Mutating a nanobody against the Pseudomonas VR protein

The target is the VR protein from Pseudomonas, possibly a single domain of it, and the binder is a nanobody (VHH) of 113 residues. All structures and binding outcomes here are computed, not measured.

Target sequence: MLFMDECVELLSAIDARTWFESLVFSARKLGYSKVLYALKPNKEAQNNAAEIMSNFPDDWRRRYDNENYSIIDPTVFHSFSSSLPIPWEDKLYKTQKEKEFAEEARWAGLSHGMTLPIHGPQGQVGMLSLSCDPMSEPEYQKTLKNSLGAATLLRDYAVTSSFNHFQQGSGYTAPHLTPRELEILHWAWAEKTTWEIGKILSLSEPTVEFHFKNIRRKLKVTSRRLAVARAIQLDLISP

Starting design: QVQLQESGGGLVQPGGSLRLSCAASGTDVGINDMGWYRQAPGKERELVASITSSGRRYYAESVEGRFTISRDNVKNTLYLQMNSLKPEDTAMYYCRDENSNSWGQGTQVTVSS

Predicted starting complex, target first:
């Protein structure tokens, strides 16, 4: 079945909230009630820099993050090494820790589903995870068979459509930069050094560096060059 | 305890109209994601229409322009207005609270001459 109209609707979303609502609607048409979308800008970014939008149970999401389950979740490992969708079947969970993880996910209602790895054209990495309600094994296998092609198409449209909205989206509070931080970014964009920025704004170099540290933390980047790029991408600074 | 009770189904001729109701208790129709699903004999249950907590409405392509999902927050009731009904719309229709994953018992809609 062609699933084109639903996928094209993602391209028309006006903001991240409506984008995610449209993604959830499309997934529900395929039999998947819960969706998690995670994207990093590249493989070198730390996993905690991923932007995540999800309607998975809140208690599960908090536990996942608090226990750092990304290091034992086999769908995360699979997504680094493959582009192929992977069903959440027993054979996926090999070690005792992975089996324990799977049992906790089952208690959260996340026992049946699949993960579709994301490897974007600019080096982005991530995953789209789709979870269906608990069901019999034959029903689950039928859902997988009937939805695999459409879910793969949905993944591709989700990736492409997320770039305009995702950095400002759900699960990622839009960064609040102070007026001083915006001034510093403006001059960094003009390629001024820390010393020059200090002279322009009447700040000491340590004070300018303090602001850059906060800017990098708020924008979730590791360098001032990436901070400028991210601020431009998020339309926080303009010429 | 979430409880959902559908009503308004019945037998109707092609081209006719029906309005389904889903009376809810133990949940708030006005702030939750809500959906209408249907299941024809021998087929998979499918999403027909949904309304999000923000009030946005989505429809399956097969019913777009003919069906309208709505809710009445005072009555705590979800509705599905079905116009220009076709024999292909014959199914058991279910209301769902997407936040609690709760289903109603369903109401039968039969479209035949």
């Amino acid at each position: 079945m062609l699933f084109m109209d639903e996928c094209v609707e993602l391209l028309s979303a006006i903001d991240a909230r409506t984008w995610f609502e449209s993604l959830v609607f499309s997934a529900r048409k395929l039999g998947y009630s819960k969706v998690l979308y995670a994207l990093k800008p590249n493989k070198e970014a730390q996993n905690n820099a991923a932007e995540i939008m999800s309607n998975f149970p809140d208690d599960w999401r908090r536990r996942y993050d608090n226990e750092n389950y990304s290091i034992i979740d086999p769908t995360v490992f699979h997504s680094f090494s493959s582009s192929l969708p992977i069903p959440w079947e027993d054979k996926l969970y090999k070690t005792q820790k992975e089996k324990e993880f799977a049992e906790e996910a089952r208690w959260a209602g996340l026992s049946h589903g699949m993960t579709l790895p994301i490897h974007g054209p600019q080096g982005q990495v991530g995953m789209l995870s789709l979870s269906c309600d608990p069901m019999s094994e034959p029903e689950y296998q039928k859902t997988l068979k009937n939805s695999l092609g459409a879910a793969t198409l949905l993944r591709d449209y989700a990736v492409t459509s997320s770039f305009n909205h995702f950095q400002q989206g759900s699960g990622y509070t839009a960064p609040h930069l102070t007026p001083r931080e915006l001034e510093i970014l403006h001059w960094a964009w003009a390629e001024k050094t820390t010393w020059e920025i200090g002279k322009i704004l009447s700040l000491s170099e340590p004070t300018v560096e303090f602001h850059f540290k906060n800017i990098r933390r708020k924008l979730k980047v590791t360098s001032r060059r990436l901070a400028v790029a991210r601020a431009i991408q998020l339309d926080l600074i303009s010429p | 305890q979430v409880q959902l009770q559908e009503s308004g189904g019945g037998l109707v001729q092609p081209g006719g109209s029906l309005r389904l109701s889903c009376a809810a208790s133990g949940t708030d129709v006005g702030i939750n994601d809500m959906g209408w699903y249907r299941q024809a004999p021998g087929k998979e249950r499918e999403l027909v229409a949904s309304i999000t907590s923000s009030g946005r409405r989505y429809y399956a392509e097969s019913v777009e322009g003919r069906f309208t999902i709505s809710r009445d927050n005072v009555k705590n009731t979800l509705y599905l207005q079905m116009n220009s009904l076709k024999p292909e719309d014959t199914a058991m229709y279910y209301c769902r609270d997407e936040n609690s994953n709760s289903w109603g018992q369903g109401t039968q809609v039969t479209v035949s001459s």

The starting design has no well-defined placement on the target, so its contacts cannot be read reliably. Each mutant is built from the best design so far, called the parent sequence, and compared with it. Mutations are always in the binder, and residues are numbered sequentially along each chain, not by an antibody scheme.

With Y58→G, the predicted interaction with the target suffers. The mutation strips an aromatic side chain from CDR2 and leaves a more flexible backbone. Neither version settles into a dependable pose, so no particular lost contact can be blamed, and the parent sequence stays.

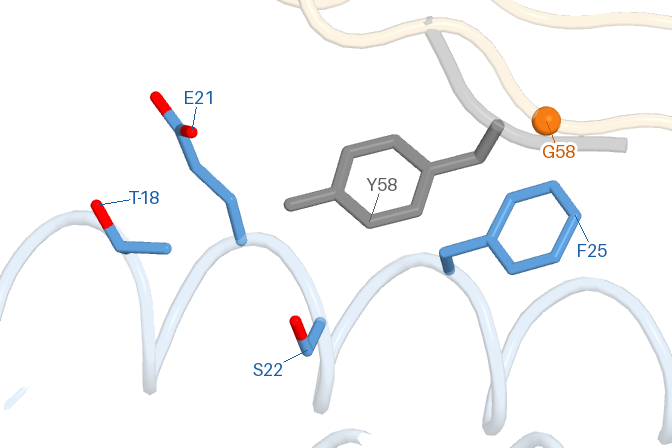
Y58→G near target T18, E21, S22 and F25, with the old side chain in gray, the new one in orange and the target's residues in blue. Dashes in these pictures mark polar contacts in a single prediction; the description keeps to bonds found in a majority of the models.

For N99→D, modelled binding deteriorates relative to the parent sequence. This CDR3 mutation swaps a neutral amide for a negative carboxylate of nearly the same shape. The placement remains uncertain, leaving no contacts to explain the decline, and N99 is kept.

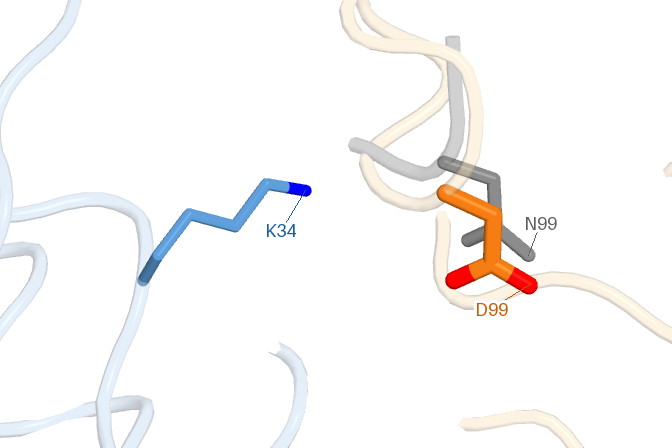
N99→D, shown with target K34.

Binding after S53→L is predicted to be weaker. A small hydroxyl side chain in CDR2 gives way to a larger, oily one that cannot form hydrogen bonds. No clear interface emerges, and the serine stays.

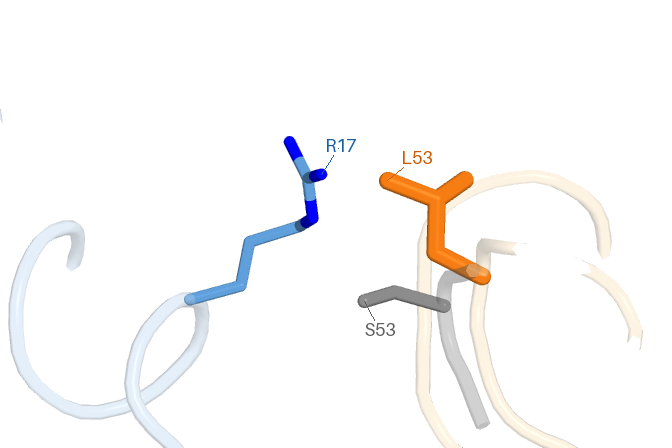
S53→L, shown with target R17, with the old binder laid onto the new pose.

The binder with E98→L is a weaker computed hit than the parent sequence. CDR3 trades a negative charge for a hydrophobic group, and the binder still has no definite seat on the target. The mutation is dropped.

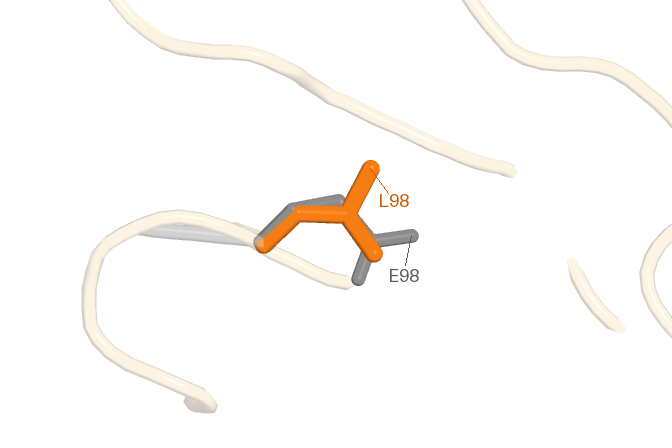
E98→L, with the old binder laid onto the new pose and no target residue near enough to draw.

If Y58→W is tested, it is expected to come out behind the parent sequence. In this background, enlarging the CDR2 ring fails to help, just as removing it did. The pose is again too uncertain to say why, and Y58 remains.

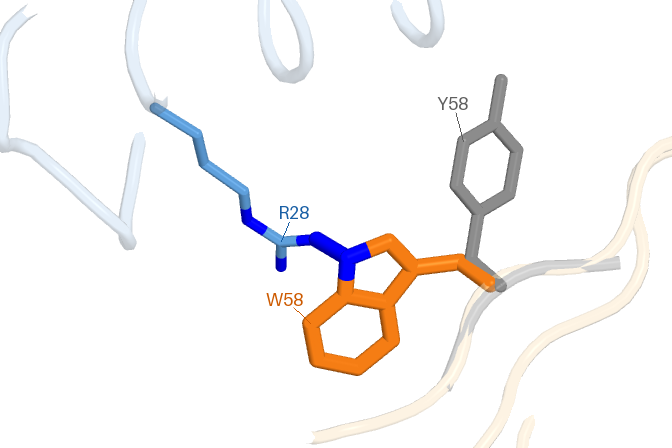
Y58→W, shown with target R28, with the old binder laid onto the new pose.

The D33→A + R96→L mutant is predicted to be a weaker binder than the parent sequence. It loses a negative charge in CDR1 and a positive one in CDR3, both replaced by nonpolar groups. The two effects cannot be separated, there is no reliable interface to inspect, and neither mutation is kept.

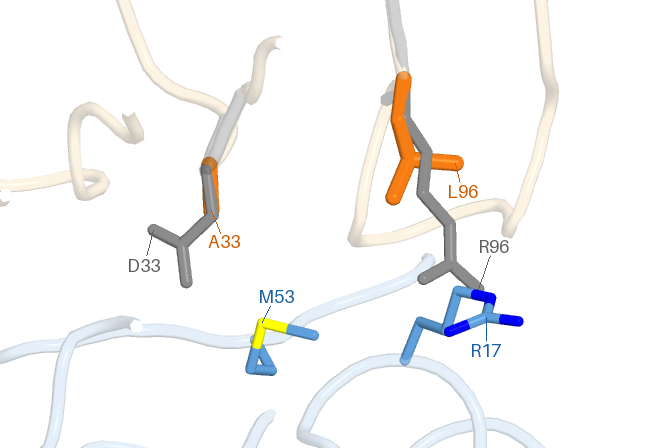
D33→A + R96→L, shown with target R17 and M53, with the old binder laid onto the new pose.

The modelled interaction between the target and the D33→E mutant suffers. Glutamate preserves the CDR1 charge while extending it by one methylene. Even this conservative step is unfavorable, for reasons the unresolved pose cannot show, so D33 stays.

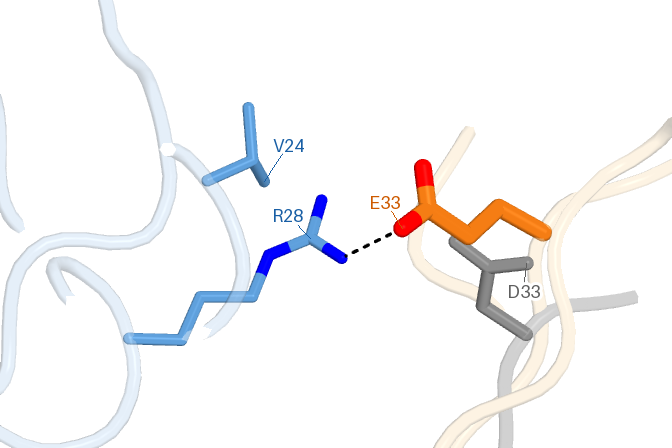
D33→E, shown with target V24 and R28.

With S50→M, predicted binding deteriorates. Methionine puts a long, flexible, hydrophobic side chain where CDR2 had a short polar one. The binder remains without a settled position, and the starting design is still the parent sequence.

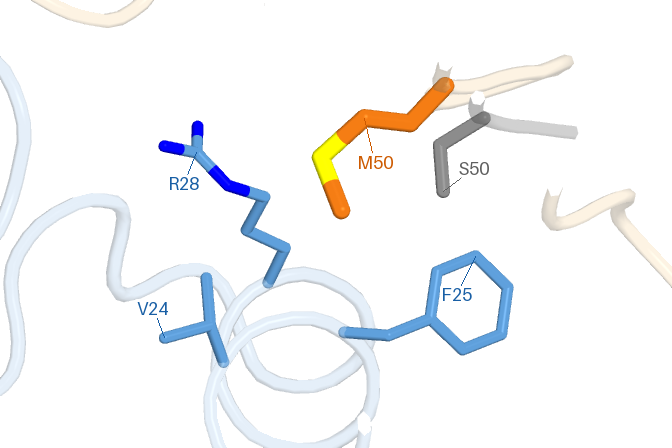
S50→M, shown with target V24, F25 and R28.

Binding after N101→S is computed to be stronger. The binder now takes a readable pose, in which the new CDR3 serine hydrogen-bonds to D133 in a target loop. A short hydroxyl is a good donor for a carboxylate and may fit here more easily than the amide, though there are no reliable earlier contacts to compare. This mutant becomes the parent sequence.

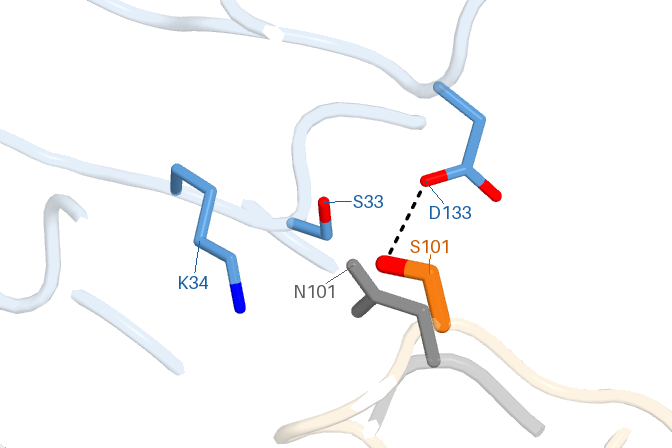
N101→S, shown with target S33, K34 and D133.

The binder with T52→F + R57→T is a far stronger predicted hit than the parent sequence. In CDR2, T52 rested only against target E21, whereas F52 lies against E21, V24 and F25 on the same helix. An aromatic ring suits this patch, since it can cover the valine, the phenylalanine and the nonpolar stem of the glutamate. Binder position 57 makes no lasting target contact as either arginine or threonine. The contacts point toward F52, but the pair is not separated, so T57 may also contribute. Both are carried forward.

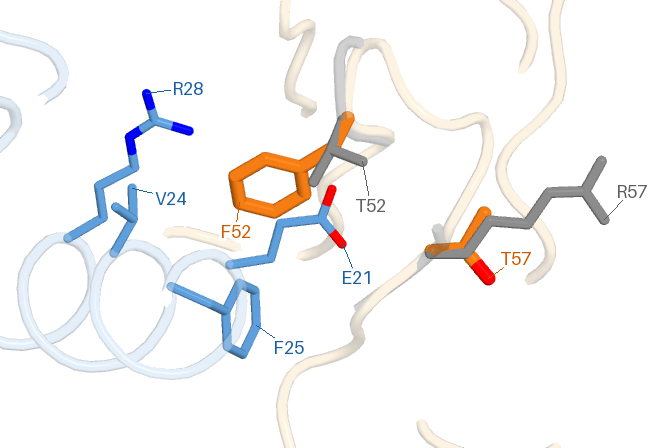
T52→F + R57→T, shown with target E21, V24, F25 and R28, with the old binder laid onto the new pose.

If R96→S is tested, it is expected to fall far behind the parent sequence. R96 in CDR3 forms a salt bridge with target D133, while the short, neutral serine holds no steady contact. The pose shifts, breaking the salt bridges from binder D33 to target R28 and from binder E44 to target K142, and taking binder L47 off target F25. New hydrogen bonds, from binder S50 to target R28 and from the binder's S54 backbone to target E21, do not make up the loss, and D33 ends up near the like charge of E21. The arginine appears to hold the whole binder in register, and it is retained.

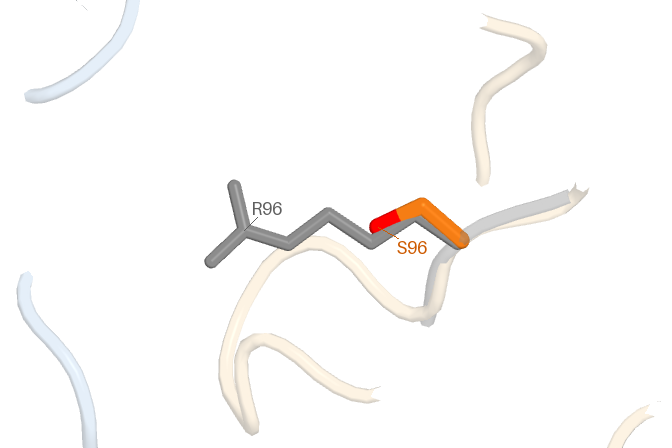
R96→S, with the old binder laid onto the new pose and no target residue near enough to draw.

The F52→K + R96→T mutant is modelled as a far weaker binder than the parent sequence. It gives up both the ring against target E21, V24 and F25 and the salt bridge to target D133, and the binder no longer has a definite pose. Lysine might seem a partner for E21, but it is a poor cover for the hydrophobic residues beside it. Losing R96 alone is already very costly, so the lysine's share is unknown. Neither mutation is kept.

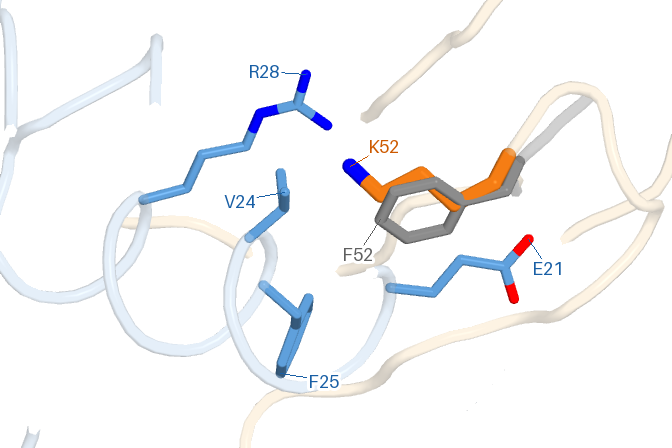
F52→K, shown with target E21, V24, F25 and R28, with the mutant laid onto the earlier design's pose.

With F52→S + Y58→F, the predicted interaction suffers badly. S52 touches and hydrogen-bonds to target E21 but does not reach V24 or F25. F58 keeps the tyrosine's packing against target E21, S22 and F25 while losing its hydrogen bond to E21. Binder S50 also comes off F25. Reduced cover of the hydrophobic patch is a plausible cause, though the two mutations are not tested apart. The parent sequence stands.

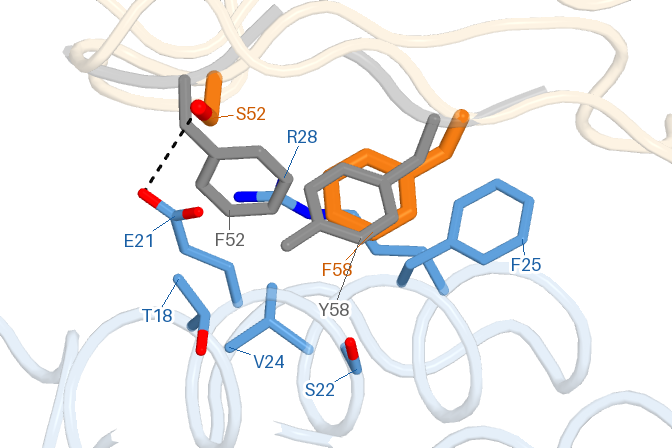
F52→S + Y58→F, shown with target T18, E21, S22, V24, F25 and R28.

For Y58→G, now in the parent sequence carrying F52, T57 and S101, computed binding improves. The tyrosine hydrogen-bonded to target E21 and lay against E21, S22 and F25, while glycine only grazes F25. The gains come elsewhere: binder E44 packs against target K142, binder R96 hydrogen-bonds to target S33, and binder N99 makes a backbone hydrogen bond with target K34. Binder E61 is also no longer close to the like charge of target D5. Removing the ring may let this particular pose settle more comfortably. The same mutation was unfavorable in the starting design, so its value evidently depends on the surrounding sequence. It is kept.

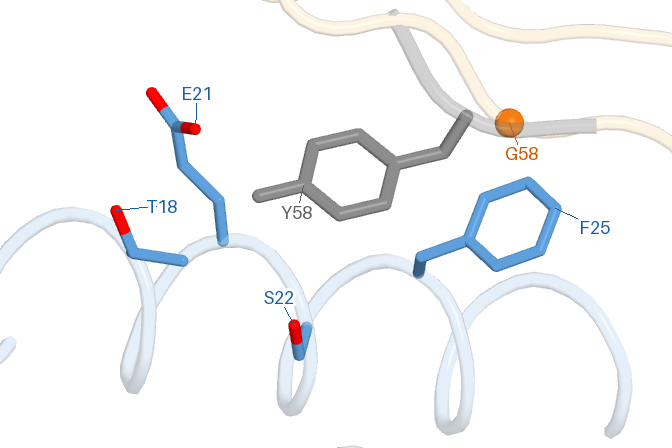
Y58→G, shown with target T18, E21, S22 and F25.

That mutant is the best design overall. It carries T52→F + R57→T + Y58→G + N101→S, has a confidently modelled interface, and is predicted to bind far better than the start.

Final design: QVQLQESGGGLVQPGGSLRLSCAASGTDVGINDMGWYRQAPGKERELVASIFSSGRTGYAESVEGRFTISRDNVKNTLYLQMNSLKPEDTAMYYCRDENSSSWGQGTQVTVSS

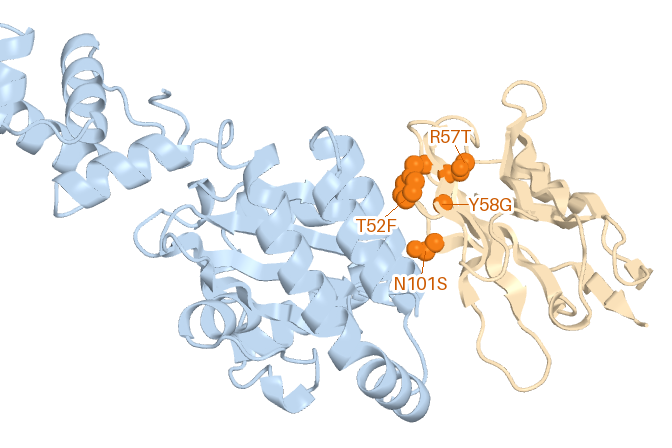
The whole final complex, with the target in pale blue, the binder in pale orange and the side chains that differ from the start as orange spheres.

On this target, the predictions favor a hydrophobic center ringed by matched charges. The center is the helical patch at target V24 and F25, met by an aromatic ring at binder 52, with binder S50 and framework L47 also against F25. Around it, binder D33 and E98 pair with target R28, E44 with target K142, and R56 with target E21, while binder S53 and S54 hydrogen-bond to target R17 and E21 respectively.

Beside the helix, the predictions favor a long, positive side chain at binder 96, where arginine reaches target D133 and S33. Binder E98 and N99 add backbone hydrogen bonds with target K34. Serine is preferred to asparagine at 101, although in the final model the hydrogen bond to D133 comes from framework W103.

The predictions argue against shortening and neutralizing R96, and every mutant that replaces F52 with a polar residue fares much worse, though always alongside a second mutation. Glycine at 58 is favored only with the other mutations in place, so a substitution rejected before the binder has a stable pose can be worth revisiting afterward.